Side-chain replacements in a nanobody designed against GsiA

The target is the glutathione import ATP-binding protein GsiA, from Pseudomonadota.

Target sequence: MSVLELKDVSISHVQGLEKNTVVHDVNVSIKAGECFGLVGPSGCGKSTLLWVLAGLNPHWSGGIRLLDQPLTPGKVFSGELRRRVQMVFQDPYASLHPKHRLRRALSEPLKLLGYQDIDDRLSEGFKLVGLSENMIDRYPHQLSGGQRQRVAIIRALLLEPKLLLLDEPTSALDMSVQAEILNLLNELKAKRDLTMIMVSHDPEVVDYMCDHAVTMKAGRIDKETFYD

Starting nanobody, numbered sequentially rather than by an antibody scheme: QVQLVESGGGMVQPGGSLRLSCAASGFTFETVYESWVRRAPGKGPEWVSTIIVFYIAKSYAESVEGRFTISRDNAKNTLYLQMNSLKPEDTALYYCAKLVPDDSGYVKEYWGQGTQVTVSS

Predicted starting complex, target first:
């Protein structure tokens, strides 16, 4: 059962900038429960593709089906689709404002959507990633790099997504911490019945995490690999 | 009656810093994302940076990564671009853009008039 199907998808960052097309004629199919990898050098279009799948870049053409729904170019996700697709960014400061305590950063999306059980969800989130709830009133700079990324993972999971998008989730971490975060993501995938799409420049990370991957070069798919 | 006004441009020496602002007024819908785009003399538009308002998430063009920081003040509905370690190739007219869905969910793209940044050697 496919969670995502891309048919001849091309992407730009700004409307009407055809000479600035970043991703060209991509064709991909991803099954439910799979971890799918996008591999390639910096600047090849990997994150640009993820932003389209997160509903954050409307400037694409071709066909996309996501969670059994066809997408319309130029149109935002519905509230339900937006909740079901969440993202973990390369830099945890992309989702954790450095001058705000963690409580504020984690609570804001829940408040905006009208959730009533915020404290319970935050408590469960900390337990899921193995962090003490005492950290919730700290600033991001008071955490280690690994702790900050665990909190960013909490933020992505608070809305109980079906699809988790991972943009270089461990690239700034040293090797032992990287392994811990990758193992955490695998545990969460199984526990929450998630599908994951991971962007990485490191083929070893993709080999470790993913069931299936494509290599991208200059905005195009170069080859497809299946892992056992 | 939607309006975006950029400010904070000017002339600066290489290695210097500037902070651009984009004040927004007249918006009634939730913003999807906000971007900075620049146009150098004789060249087409080049994407610089985007912030996703809901997640406070940021992305940058490779040419500015590590030097520029996008941010937002939600209370003032103002977008910022902090530009450090400026280079002559950063000389351009800088525009802010705001992507806003209409009632049917189609995204409309709103642009300011631009603010000039000149980095002279």

All structures and binding outcomes here are computed predictions, not measurements.

Is binding to the target preserved in the F54I/Y106F variant? Yes, predicted binding is essentially preserved. In the binder's CDR2, F54 rests against target L112, whereas the smaller isoleucine finds no lasting partner. In CDR3, phenylalanine at 106 lies against target T72 and K75 just as tyrosine does, which suggests that the hydroxyl is dispensable. The starting design remains the running best.

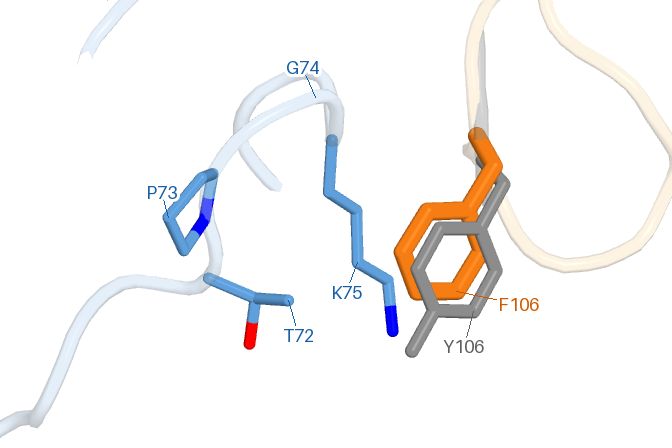
Y106F beside target T72, P73, G74 and K75, with the old side chain gray, the new one orange and target residues blue. These views use one predicted model apiece and draw its polar contacts as dashes; some don't hold up in repeat predictions, and the text doesn't count them.

Is the V107R variant predicted to strengthen or weaken binding? It is predicted to weaken it. Binder V107, in CDR3, nestles against target P58 and G74 and shares a backbone hydrogen bond with that glycine. With arginine, the binder cannot be placed reliably. A long, charged side chain probably fits poorly where a compact, nonpolar one lets the backbones meet. Valine stays.

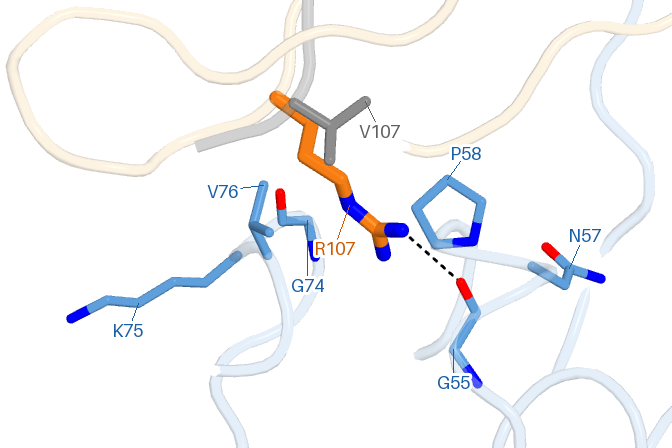
V107R among target residues including P58, G74 and V76.

Could you give me your best estimate of whether S104G strengthens, weakens or preserves binding? It preserves it, by this estimate. Binder S104, in CDR3, makes a hydrogen bond involving backbone with target K75, while glycine only grazes that residue. The bond appears to contribute little, and the running best is unchanged.

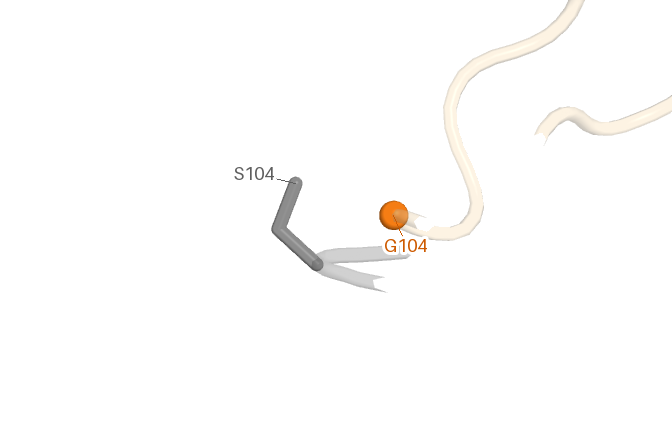
S104G, with no target residue near enough to be drawn.

Does the P101L/Y106E variant preserve binding? No, predicted binding is reduced. In the running best, CDR3 residue P101 touches target V76, and binder Y106 covers target T72 and K75. The variant has no dependable docked structure. Leucine may be too bulky, or glutamate a poor substitute for a ring even beside a lysine, but this trial cannot separate the two. Neither is kept.

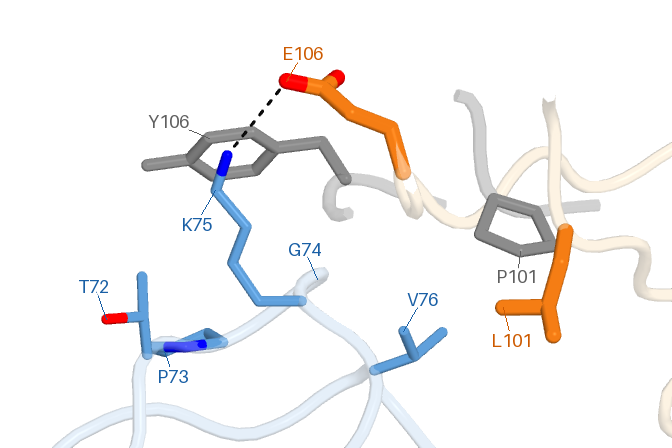
P101L and Y106E along the target loop from T72 to V76.

Is F54D/Y55F/Y106K expected to strengthen or weaken binding? It is expected to weaken it. Binder Y55, in CDR2, ordinarily sits against target Q86 and has a backbone hydrogen bond with target R155. The variant removes its hydroxyl and puts charges in place of the rings that meet target L112 and target T72 and K75. Lost aromatic packing is a plausible cause, though the variant's placement is uncertain and no single replacement can be blamed. All three are dropped.

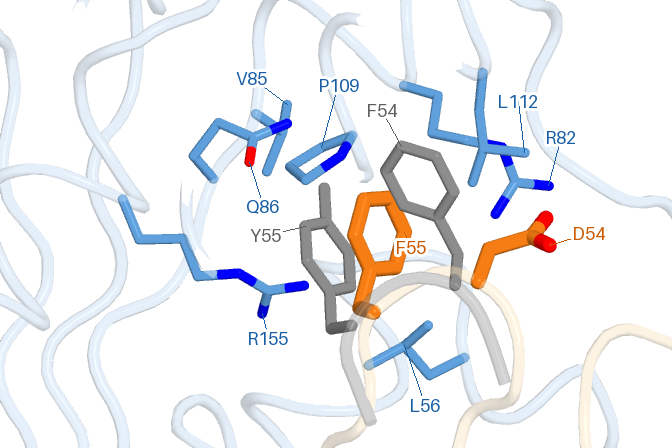
F54D and Y55F overlaid on the earlier design's pose, near target R82, Q86, L112 and R155.

What is your best estimate for F54Q/Y55E/S104W: stronger, weaker or preserved binding? Weaker, by this estimate. The neighboring CDR2 rings that contact target L112 and Q86 become flexible polar side chains, and the small binder serine near target K75 becomes a bulky tryptophan. No trustworthy arrangement emerges, so lost packing and crowding both remain conjectures. The running best stands.

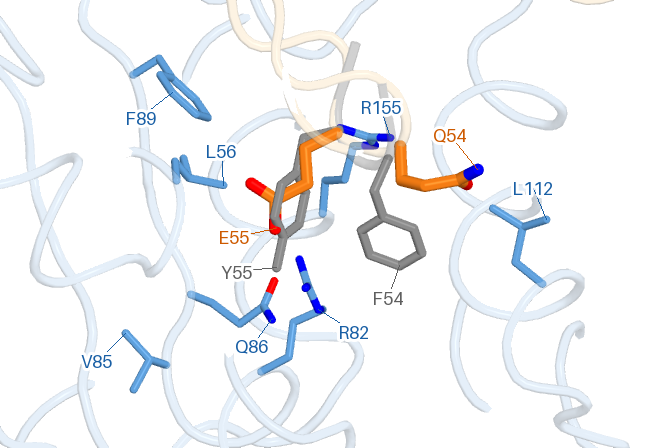
F54Q and Y55E superimposed on the earlier design's pose, with target Q86, F89, L112 and R155.

Is binding preserved with Y33I/I56L? Yes, it is predicted to be essentially preserved. Binder Y33, in CDR1, leans on target L56 and N57, while isoleucine merely brushes these and target P58. In CDR2, binder I56 skims target Y93, A94 and E108, and leucine skims only the alanine. The looser contacts carry no evident cost, but the pair is not carried forward.

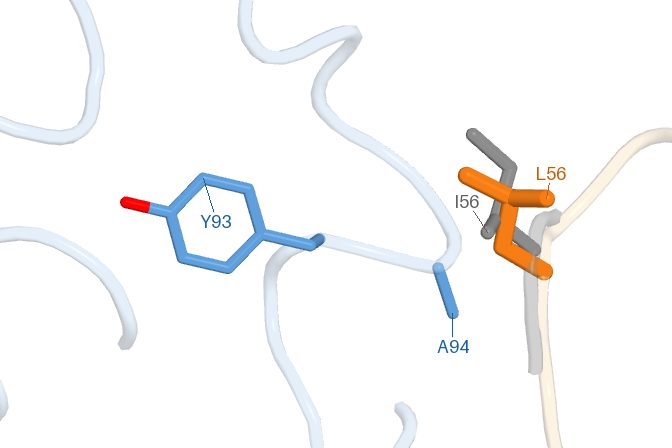
I56L near target Y93 and A94, with the old binder laid onto the new pose.

Is the T50L/Y106R variant predicted to strengthen or weaken binding? The prediction is that it weakens it. Binder T50, in CDR2, contacts target W51, and leucine adds bulk there. Arginine at binder position 106 replaces a ring with a positive charge near target K75. Either crowding or repulsion could matter, but the modelled complex is too uncertain to say. The starting design is still the running best.

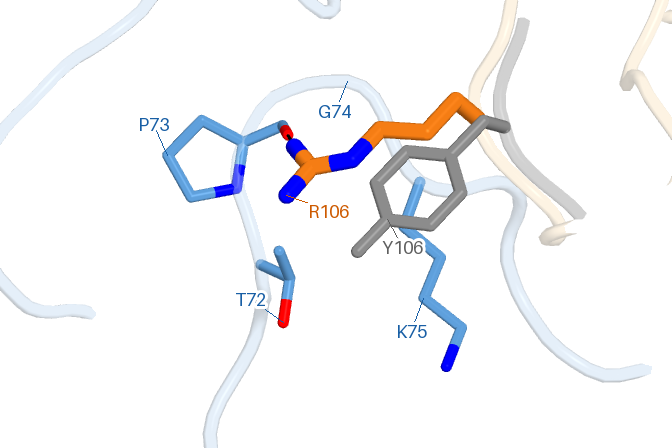
Y106R next to target T72, P73, G74 and K75.

Could you estimate whether Y55T/Y106T strengthens, weakens or preserves binding? It weakens it, by this estimate. Short, branched threonines probably cannot cover the surfaces that the tyrosines reach at target Q86 and at target T72 and K75. The variant settles into no clear position, and the share owed to each replacement is unknown. Both tyrosines are retained.

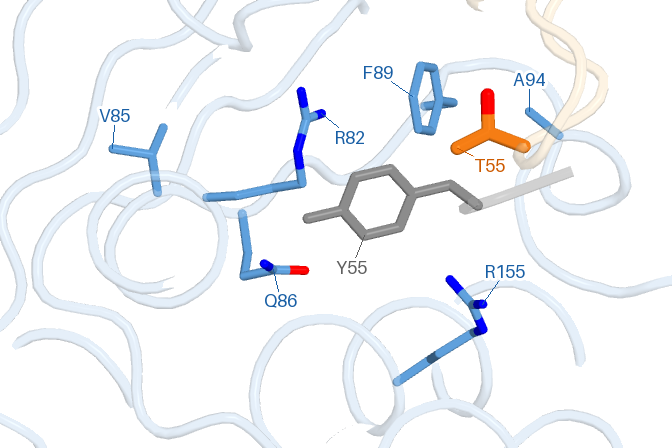
Y55T with target residues including Q86, F89 and R155.

Is binding to the target preserved in the V32L variant? Preserved and improved, according to the prediction. Binder V32, in CDR1, only just reaches target G55 and V76. Leucine, one carbon longer, packs against that valine, and the added nonpolar contact may explain the gain. Elsewhere, binder framework residue W111 picks up a contact with target Q15. This variant becomes the running best.

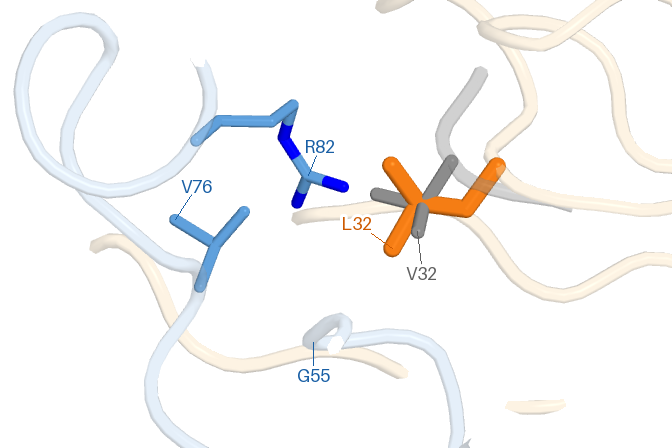
V32L beside target G55, V76 and R82.

Is L32V/K58I/P101A predicted to strengthen or weaken binding relative to that design? It is predicted to strengthen it. Binder position 32 returns to valine and now touches target L56 instead of V76. Binder A101 takes up the contact with target V76, whereas proline has no stable partner in the V32L design. Binder position 58, in CDR2, loses its charge but keeps its backbone hydrogen bond with target A94.

The changes spread further. Binder E30 gains a salt bridge with target R82, binder F54 reaches target V76, and binder Y55 moves its hydrogen bond from the backbone of target V85 to that of target A54. Binder W111 loses target Q15. The loops seem to reseat together, so the credit belongs to the combination, which becomes the running best.

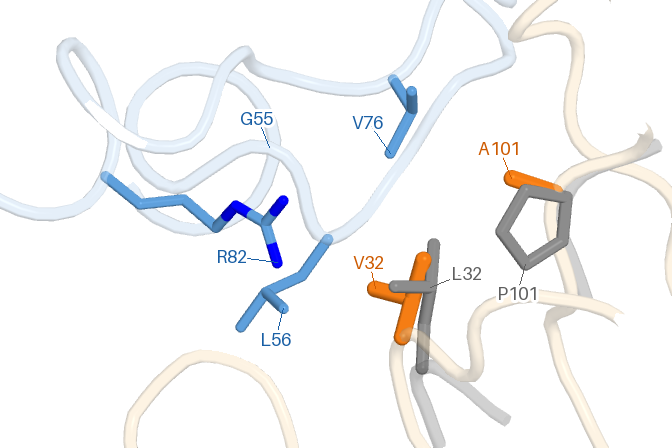
L32V and P101A around target G55, L56, V76 and R82.

By your best estimate, does L99I strengthen, weaken or preserve binding? It weakens it greatly, by this estimate. Binder L99, in CDR3, presses against target P58, but isoleucine holds no consistent contact. Binder V32, I56 and V107 also lose their contacts with target L56, P109 and V76, respectively, although binder T50 gains target W51. The two side chains are equal in size and both nonpolar, so shape is the likely cause: isoleucine branches closer to the backbone. Leucine stays.

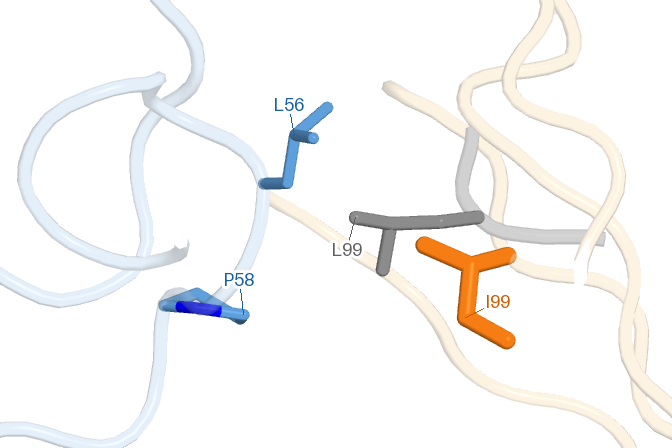
L99I near target L56 and P58.

Is binding preserved in the I58S variant? Yes, computed binding is about the same. The backbone hydrogen bond with target A94 survives, which suggests that this position does not need a large nonpolar side chain. Other contacts shift in both directions: binder I56 gains target E108 and L112, for example, while binder V32 loses target L56 and binder F54 loses target V76. The running best keeps I58.

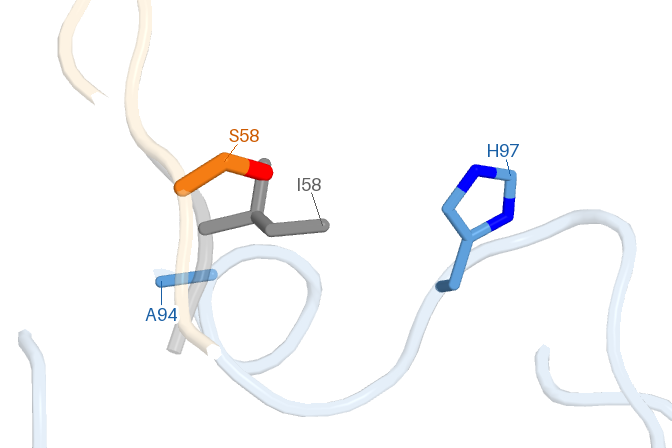
I58S alongside target A94 and H97.

Is the Y33W/I56G variant predicted to strengthen or weaken binding? It is predicted to strengthen it. Tryptophan at binder position 33 keeps the packing against target L56 and adds a hydrogen bond to its backbone. Glycine at binder position 56 gives up isoleucine's contact with target P109 and makes a backbone hydrogen bond to target R155, perhaps because it lets the loop bend more freely. The bond between binder S104 and target K75 disappears. Neither replacement is tested alone, and both enter the running best.

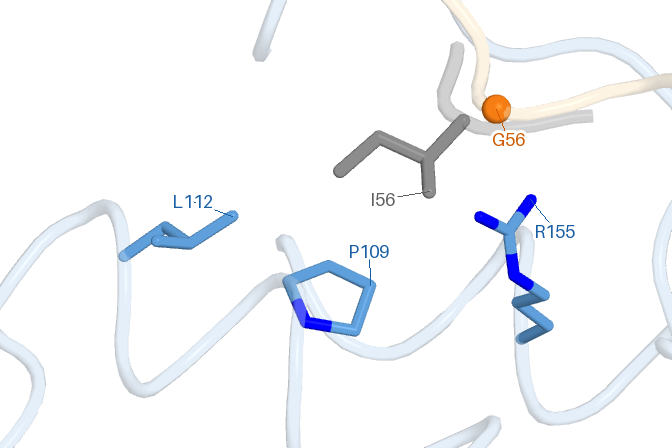
I56G with target P109, L112 and R155.

Which design is best overall? It is the one carrying Y33W/I56G/K58I/P101A, which is predicted to bind far better than the start and has a confidently modelled interface.

Final sequence: QVQLVESGGGMVQPGGSLRLSCAASGFTFETVWESWVRRAPGKGPEWVSTIIVFYGAISYAESVEGRFTISRDNAKNTLYLQMNSLKPEDTALYYCAKLVADDSGYVKEYWGQGTQVTVSS

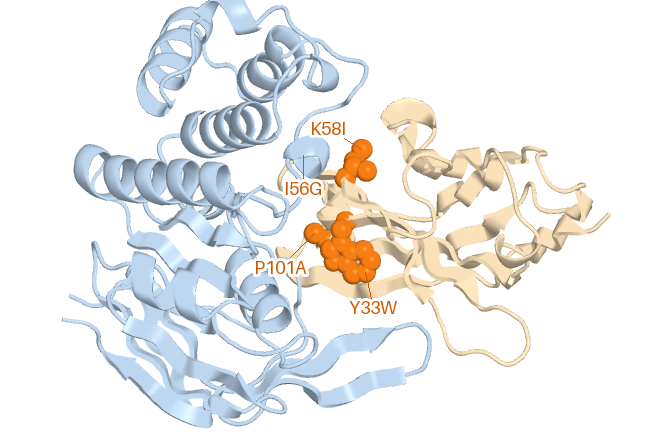
The whole final complex, with the target pale blue, the binder pale orange and side chains that differ from the start as orange spheres.

What does this target want from a binder? The predictions favor closely fitted nonpolar side chains together with hydrogen bonds to backbone. In binder CDR3, that means leucine at 99 against target P58 and valine at 107 against target P58, G74 and V76, both supported by single replacements. Alanine suits binder position 101 in the combination tried, and either tyrosine or phenylalanine serves at 106. The backbones of binder G105 and V107 pair with target V76 and G74.

In CDR1 and CDR2, the favored design gathers V32, W33, I52, F54 and Y55 around target L56, with binder E30 pairing with target R82. Binder G56 and I58 use their backbones to hold target R155 and A94. Binder position 58 also accepts serine, and 104 accepts glycine.

The predictions disfavor isoleucine at binder position 99 most clearly, and arginine at 107 as well. They also argue against exchanging the binder's rings at 54, 55 and 106 for charged or polar nonaromatic side chains, though that evidence comes entirely from combined replacements.